# Side-chain swaps in an antibody Fv against a cupin domain

The target is the (S)-ureidoglycine aminohydrolase cupin domain-containing protein from Pseudomonadota.

Target sequence, possibly one domain of the protein: MTQIIVDHNPSEEKLKQLGVSSWSIWDCAPSKFPLNFDSATESAYVLEGEIHVTPQGGETVVIKAGDFVVFPKGLKSNWEVTKQLKKHYKHS

Starting Fv, numbered sequentially along each chain: VH: QVQLKESGPGILQPSQTLSLTCSFSGFSFSEIGAGASWIRQPSGKGLEWLAHISQDDDKYYNPSLKSRLKISKDTSNNQVFLKITSVDTADTATYYCVQLYRNYWGQGTSVTVSS VL: DIVLTQSPGSLAVSLGQRATISCRASESLYDDGSDWLHWYQQKPGQPPKLLIYRASDRASGIPDRFSGSGSRTDFTLTINPVEADDVATYYCQQFDELPITFGAGTKLEIK

Predicted structure:
């Protein structure tokens, strides 16, 4: 299943249980690029900014600061970073 | 702190292959995320995008130069490479390694192709 | 390939006056509610510095005397008022499609 999963209001308890604060940080300037998840699933918590992610053959998903998101392995997508992005992330 | 540093031969002669190395520091290669690109700028002239490699090894080339370009990476050493075959004086430029989509630029390395 | 045409190639502006730089794209850069046109400032011996993204939004730390406007194919960078530190070459760049392309640049001088 290559569907993007977004939790727009993750609880602080859930984030603490996942250990999100210990995950790596990634940042990205406003830009457009393809991004494929060929090697691993990515879980992310967005600290700042906004992205519009469009799966190949699918509908655009808007992900903003405060959202928790899962990009499944096998996802082919196009990213549009509309505001300077900062996120925690982990690959599995 | 993110840093990108280019290295190259400085000077080479026509018909040779230009080999460029970009070394990243301040993060692991798995955090390169949006990939890495090469951009060049002849002295006193504009910027020309050459190639891009994604984290997952997808490769994109400037169509006007594609037959002469090869981009690759070495994940274990946090490096990205560019080769340009059959150089001539038109390839004289400063070459930048960039994470363009993340807006991180190297300082550039000067390459002169002299006859 | 999307061609970006900048004008003028160079300009000289008195301190405190307005500088206006144009960038015209061969195809519309509008996609998903944004115009994917960026402006960079470059000083000699340095890599380009991002000033404006998505036609009109200032990058972090860029003073509001730098502004961008326009949409689709016609874009403008305005510097008002011009200060001595603004002597540089300015480039537009599109992120709408590959290959990534840049304008030829506009050199700004103080007269």
């Amino acid at each position: 299943m290559t569907q993007i999963i977004v939790d727009h209001n993750p609880s602080e308890e859930k984030l603490k249980q996942l250990g999100v604060s210990s995950w790596s940080i990634w940042d990205c300037a406003p830009s457009k690029f393809p991004l494929n998840f060929d090697s691993a699933t990515e879980s992310a918590y967005v600290l700042e900014g906004e992205i519009h992610v469009t799966p190949q053959g699918g509908e655009t998903v808007v992900i903003k600061a405060g959202d928790f998101v899962v990009f499944p392995k096998g996802l082919k997508s196009n990213w549009e970073v509309t505001k300077q992005l900062k996120k925690h992330y982990k690959h599995s | 702190q993110v840093q990108l540093k280019e290295s190259g031969p400085g000077i080479l002669q026509p018909s040779q292959t230009l080999s460029l190395t970009c070394s990243f520091s301040g993060f692991s290669f798995s955090e390169i995320g949006a990939g890495a690109s090469w951009i060049r700028q002849p002295s006193g002239k504009g910027l020309e995008w050459l190639a891009h490699i994604s984290q997952d090894d997808d490769k994109y080339y400037n169509p006007s130069l594609k037959s002469r370009l090869k981009i690759s990476k070495d994940t274990s050493n946090n490096q990205v490479f560019l080769k340009i075959t059959s150089v001539d004086t038109a390839d004289t430029a400063t070459y930048y390694c960039v994470q363009l989509y993340r807006n991180y630029w190297g300082q550039g390395t000067s390459v002169t192709v002299s006859s | 390939d999307i061609v970006l045409t900048q004008s003028p190639g160079s300009l000289a502006v008195s301190l405190g006056q307005r500088a206006t730089i144009s960038c015209r794209a061969s195809e519309s850069l509008y996609d998903d509610g944004s115009d994917w046109l960026h402006w960079y400032q470059q000083k000699p011996g340095q890599p380009p510095k991002l000033l404006i993204y998505r036609a009109s939004d200032r990058a972090s730390g860029i003073p509001d005397r730098f502004s961008g406007s326009g949409s689709r194919t016609d874009f403008t960078l305005t510097i008002n008022p011009v200060e001595a530190d603004d002597v540089a070459t300015y480039y537009c760049q599109q992120f709408d499609e590959l290959p990534i392309t840049f304008g030829a640049g506009t050199k700004l001088e103080i007269k």

All structures and outcomes are predicted computationally, not measured by experiment.

(1) The first design swaps light-chain phenylalanine 95 to methionine, replacing a CDR-L3 ring that rests against target Ser31. The calculation favors it, and it becomes the running best. Methionine keeps that contact, while heavy-chain Asp56 loses a hydrogen bond to target Ser39 and heavy-chain Asp58 no longer lies near the like-charged target Asp38. A flexible side chain may fit better, but the contacts offer no clear explanation.

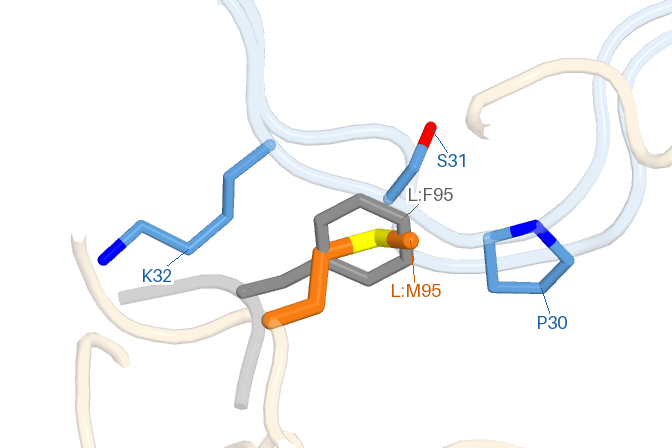
Light-chain phenylalanine 95 (gray) to methionine (orange), with target Pro30, Ser31 and Lys32 in blue. Dashes in these pictures mark polar contacts in a single prediction; the text counts only contacts that most of the models share.

(2) Heavy-chain isoleucine 32 to valine is paired with light-chain arginine 54 to lysine. The isoleucine grazes target Trp26, and the arginine hydrogen-bonds to the backbone of target Thr82. The pair is predicted to be neutral and is not kept. Valine sits against Trp26, while lysine retains the backbone bond and meets target Pro30, so both conservative swaps appear tolerated.

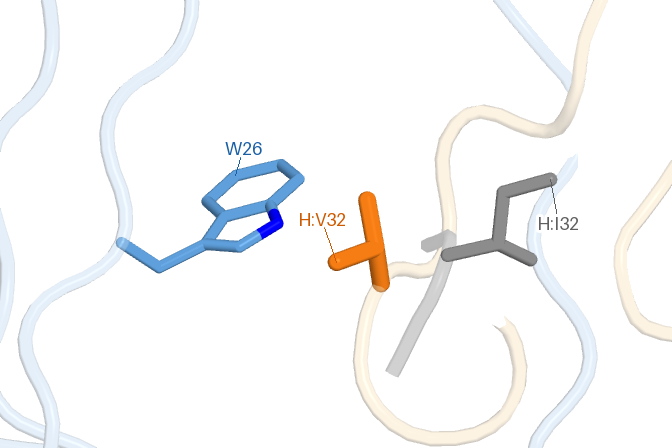
Heavy-chain isoleucine 32 to valine, beside target Trp26.

(3) This design changes heavy-chain serine 30 to asparagine and tyrosine 101 to asparagine. The serine brushes target His91; the CDR-H3 tyrosine lies against target Ser31 and Phe33, with backbone hydrogen bonds to Ala29 and Ser31. The design is strongly disfavored. Heavy-chain Asn30 has no stable contact, and Asn101 reaches target Cys28 but loses Ser31, possibly for want of the ring.

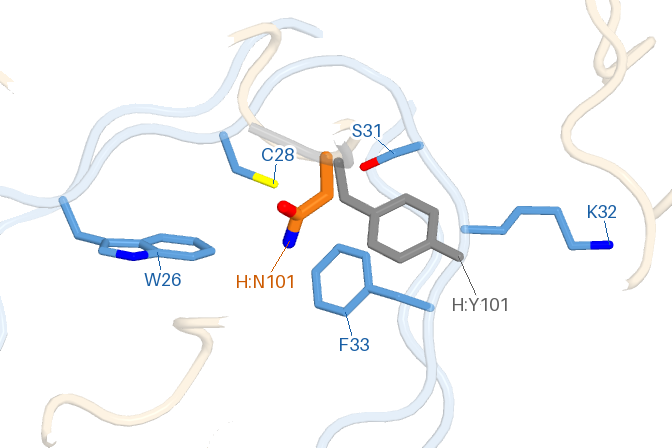
Heavy-chain tyrosine 101 to asparagine, with target Cys28, Ser31 and Phe33.

(4) Heavy-chain tyrosine 60 to valine accompanies heavy-chain arginine 102 to valine. The tyrosine skims target Pro34, whereas the arginine lies along target Trp26 and Cys28 and holds Asp27 by a salt bridge and a bond to its backbone. The pair is predicted to be strongly deleterious, with no reliable binding geometry. Losing the arginine's reach and charge is a plausible cause, though it is not isolated.

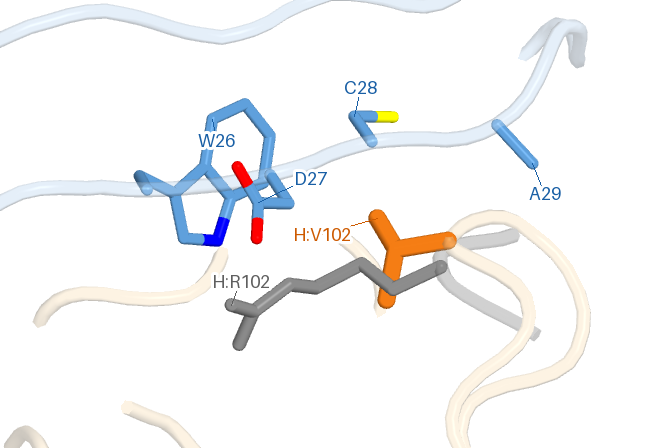
Heavy-chain arginine 102 to valine, with target Trp26, Asp27 and Cys28.

(5) The swaps are heavy-chain tyrosine 104 to leucine and light-chain aspartate 96 to serine. The tyrosine hydrogen-bonds to target Asp27, and the aspartate forms a salt bridge with target Lys32. The calculation strongly disfavors the pair. Neither replacement holds a stable contact, and the binder shifts. Light-chain Asp32 now pairs with target Lys32, apparently without making up for the lost polar anchors.

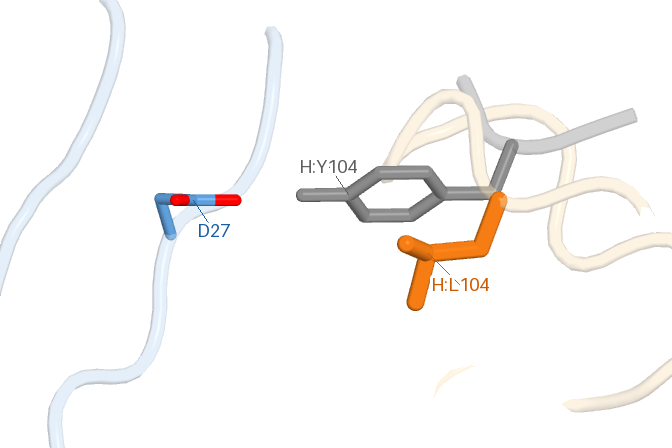
Heavy-chain tyrosine 104 to leucine, beside target Asp27.

(6) Heavy-chain tyrosine 101 to leucine and tyrosine 104 to valine replace the rings that meet target Ser31, Phe33 and Asp27. The design is predicted to be deleterious. Leucine keeps target Ala29 and Phe33 but not Ser31, valine leaves Asp27, and heavy-chain Arg102 lifts off target Trp26 and Cys28. The tyrosines may therefore also help seat the arginine.

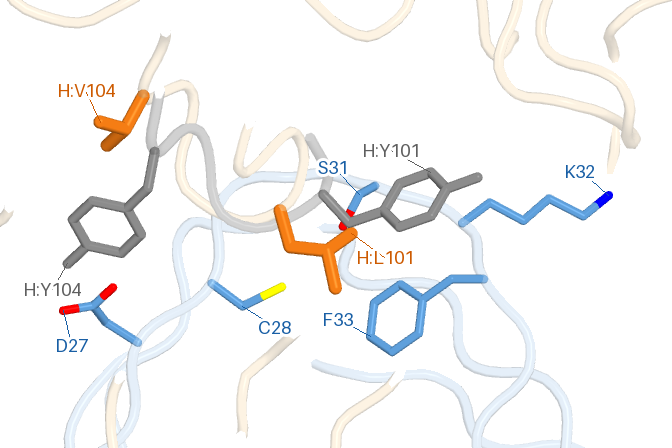
Heavy-chain tyrosine 101 to leucine and tyrosine 104 to valine, with target Asp27, Ser31 and Phe33.

(7) Next come heavy-chain arginine 102 to histidine and asparagine 103 to methionine. The arginine pairs with target Asp27, while the asparagine only grazes target Ala29. This design is strongly disfavored and cannot be placed reliably on the target. Histidine, shorter and mostly uncharged, probably cannot sustain the salt bridge, although methionine may contribute.

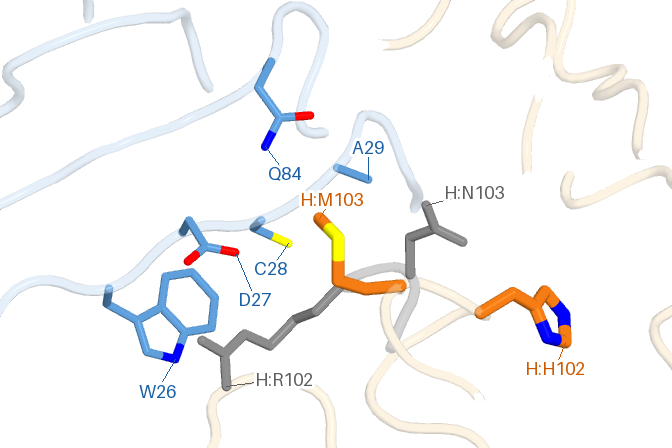
Heavy-chain arginine 102 to histidine and asparagine 103 to methionine, overlaid on the earlier pose, with target Trp26, Asp27 and Ala29.

(8) Light-chain methionine 95 to asparagine alters the side chain lying against target Ser31. The swap is predicted to be strongly deleterious, and the binding mode becomes uncertain. A short polar amide may be unable to supply the nonpolar packing of methionine or phenylalanine.

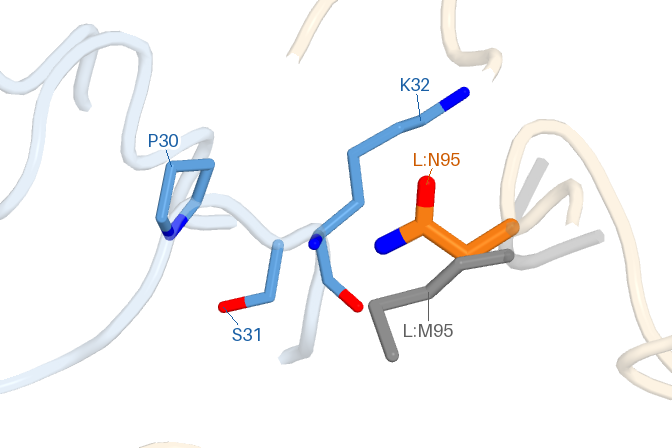
Light-chain methionine 95 to asparagine, with target Pro30, Ser31 and Lys32.

(9) At the same contact with target Ser31, this design swaps light-chain methionine 95 to tyrosine. The calculation strongly disfavors it and finds no dependable pose. Since the original phenylalanine is accommodated, the added hydroxyl may lack room or a bonding partner.

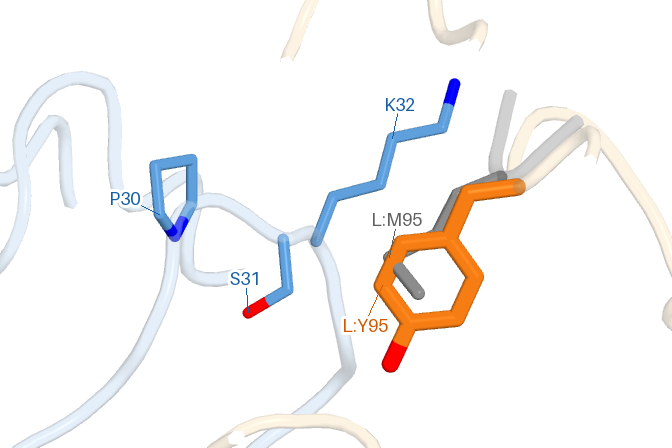
Light-chain methionine 95 to tyrosine, with target Pro30, Ser31 and Lys32.

(10) Heavy-chain serine 30 to asparagine is combined with heavy-chain aspartate 56 to serine. Ser30 brushes target His91, and Asp56 hydrogen-bonds to target Asn36 near the like-charged Asp38. The combination is disfavored. The new asparagine has no stable contact, and the new serine scarcely reaches the target. The lost bond may outweigh both the relieved repulsion and a new backbone bond between heavy-chain Ile32 and target Trp26.

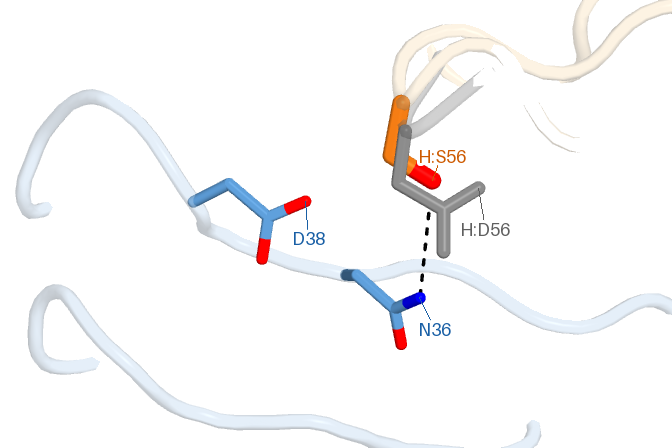
Heavy-chain aspartate 56 to serine, with target Asn36 and Asp38.

(11) Heavy-chain aspartate 56 to leucine and light-chain aspartate 96 to glutamate change the partners of target Asn36 and Lys32, respectively. The predicted effect is strongly deleterious. Leucine touches Asn36 without bonding to it, and glutamate keeps the salt bridge but loses a backbone hydrogen bond to Lys32. Either lost bond could matter.

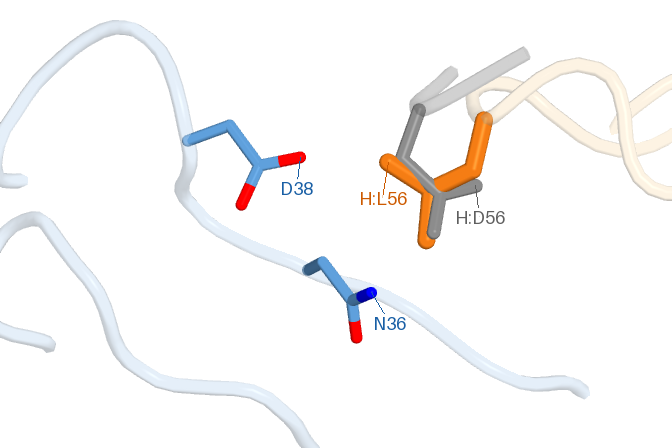
Heavy-chain aspartate 56 to leucine, with target Asn36 and Asp38.

(12) Heavy-chain tyrosine 101 to asparagine is now made alone, replacing the ring against target Ser31 and Phe33. It is strongly disfavored, so this swap could by itself account for design 3. The backbone bond to target Ala29 survives, but Ser31 is released, heavy-chain Arg102 leaves target Cys28, and heavy-chain Tyr104 leaves target Asp27. The ring seems to organize the surrounding loop.

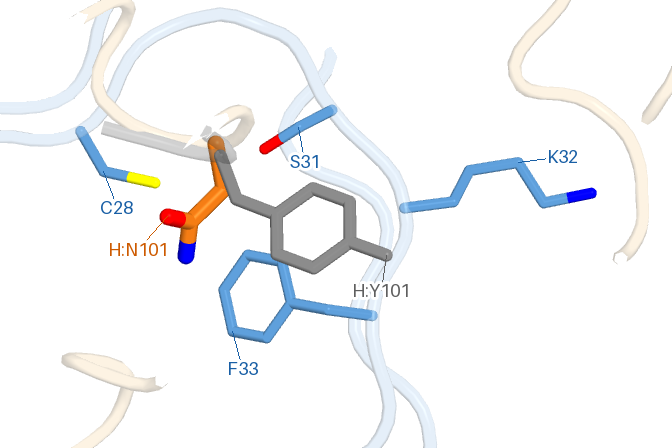
Heavy-chain tyrosine 101 to asparagine, with target Cys28, Ser31, Lys32 and Phe33.

(13) Heavy-chain alanine 34 to valine and tyrosine 101 to leucine both alter residues touching target Phe33. The calculation strongly disfavors the design and yields no trustworthy pose. Loss of the ring is a likely factor, but the branched valine's share is unknown.

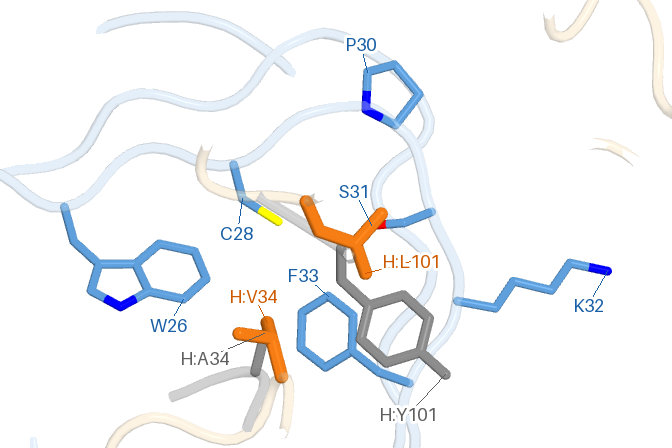
Heavy-chain alanine 34 to valine and tyrosine 101 to leucine, with target Trp26, Ser31 and Phe33.

(14) This design joins heavy-chain tyrosine 104 to phenylalanine with light-chain aspartate 32 to leucine. The tyrosine hydrogen-bonds to target Asp27, and the aspartate to target His52, near Glu80. The swaps are predicted to be strongly deleterious, leaving the pose unresolved. Neither new side chain can form those bonds, which may explain the result.

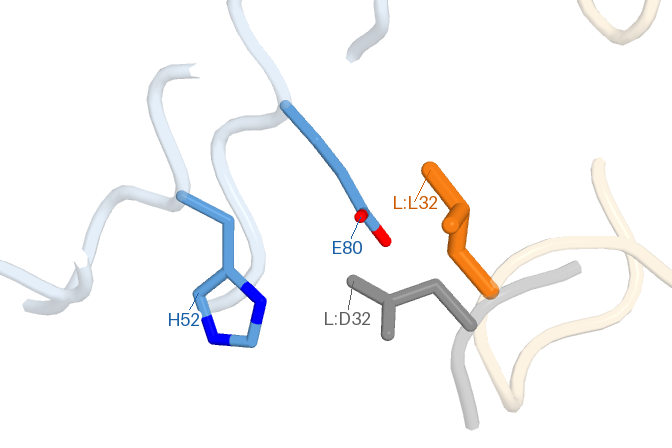
Light-chain aspartate 32 to leucine, with target His52 and Glu80.

(15) In CDR-H1, the swaps are heavy-chain phenylalanine 29 to isoleucine and alanine 34 to leucine. The phenylalanine has no stable target contact, and the alanine touches target Phe33. Predicted to be beneficial, the design becomes the running best. Heavy-chain Ile29 remains out of contact, but Leu34 spans target Trp26 and Phe33, and heavy-chain Ile32 settles against target Trp26 and Tyr89. Fuller coverage of this aromatic patch is the likely reason, though neither swap is tested alone.

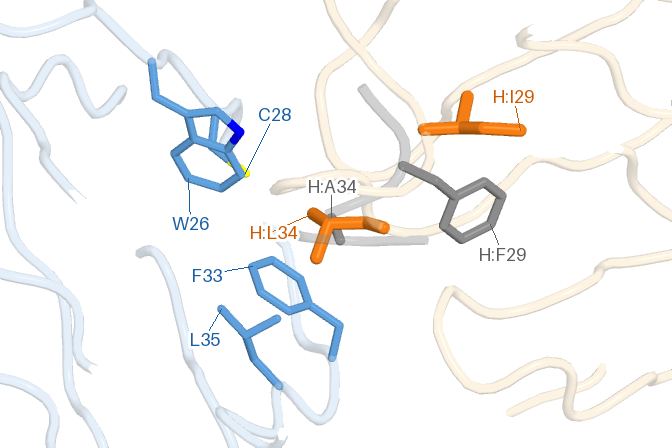
Heavy-chain phenylalanine 29 to isoleucine and alanine 34 to leucine, with target Trp26, Phe33 and Leu35.

(16) Light-chain tyrosine 53 to tryptophan enlarges a CDR-L2 ring resting on target Pro30. The swap is strongly disfavored. Tryptophan still meets Pro30, but light-chain His38 loses its hydrogen bond to that proline's backbone, suggesting that the extra bulk disturbs a close fit.

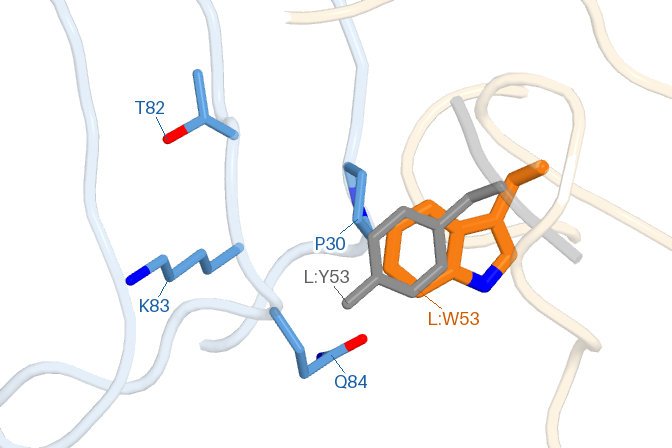
Light-chain tyrosine 53 to tryptophan, with target Pro30, Thr82 and Lys83.

(17) Light-chain tryptophan 36 to aspartate replaces a framework residue lying across target Ser31, Lys32 and Glu80. The predicted effect is strongly deleterious, with no credible placement of the binder. Aspartate probably gives up a broad packing surface while bringing negative charge near Glu80.

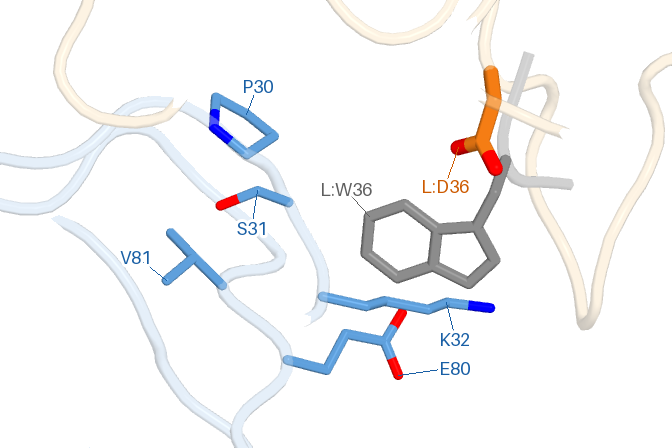
Light-chain tryptophan 36 to aspartate, with target Ser31, Lys32 and Glu80.

(18) Heavy-chain serine 30 to aspartate is paired with heavy-chain isoleucine 32 to tyrosine. The serine has no stable contact; the isoleucine touches target Trp26, Tyr89 and His91, with a backbone bond to Trp26. The calculation favors the design, making it the running best. The tyrosine lies against target Trp26 and Leu35 and hydrogen-bonds to Glu42 and Lys87. Elsewhere, light-chain Tyr53 gains target Lys83, and heavy-chain Asp56 parts from target Asn36 and Asp38. A ring with a polar tip plausibly suits this nonpolar patch bordered by charges, although the new aspartate, itself out of contact, may contribute indirectly.

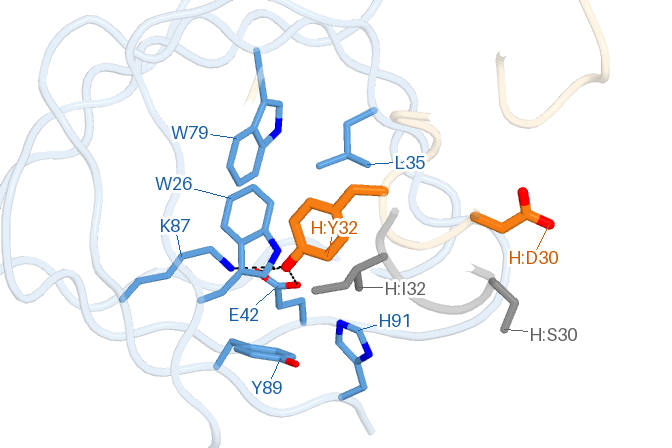
Heavy-chain serine 30 to aspartate and isoleucine 32 to tyrosine, with the old binder overlaid on the new pose beside target Trp26, Leu35, Glu42 and Lys87.

Design 18 is the best overall and is strongly favored over the start by the calculation, with a confidently predicted interface. It carries light-chain Met95 and heavy-chain Ile29, Asp30, Tyr32 and Leu34.

Final sequence: VH: QVQLKESGPGILQPSQTLSLTCSFSGFSIDEYGLGASWIRQPSGKGLEWLAHISQDDDKYYNPSLKSRLKISKDTSNNQVFLKITSVDTADTATYYCVQLYRNYWGQGTSVTVSS VL: DIVLTQSPGSLAVSLGQRATISCRASESLYDDGSDWLHWYQQKPGQPPKLLIYRASDRASGIPDRFSGSGSRTDFTLTINPVEADDVATYYCQQMDELPITFGAGTKLEIK

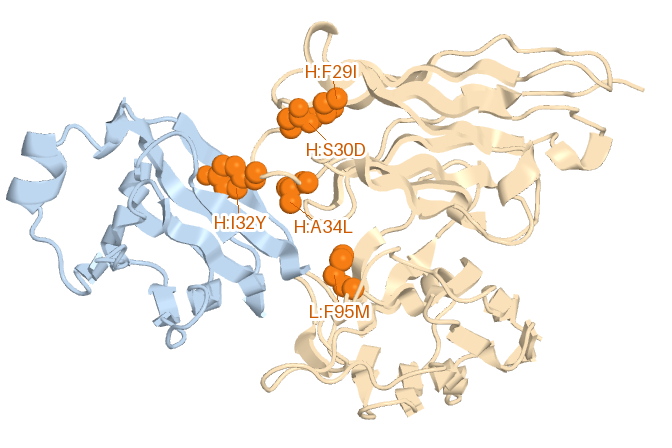
The final complex, with the target pale blue, the binder pale orange and side chains that differ from the start as orange spheres.

The predictions favor a binder built around the target stretch from Trp26 to Leu35. On the heavy chain, they favor keeping the Tyr101 ring against target Ser31 and Phe33, with the long, positive Arg102 and the hydrogen-bonding Tyr104 at target Asp27. On the light chain, they favor acidic Asp96 at target Lys32, broad Trp36 over target Ser31 and Lys32, Tyr53 at target Pro30, and flexible, nonpolar Met95 at target Ser31. Room for predicted gain lies mainly in heavy-chain CDR-H1, where the favored pairs of swaps put leucine at 34 against target Phe33 and tyrosine at 32 within reach of target Glu42 and Lys87. The calculations argue against shrinking the CDR-H3 contact residues, replacing light-chain Trp36 with an acid, enlarging light-chain Tyr53, or placing asparagine or tyrosine at light-chain position 95.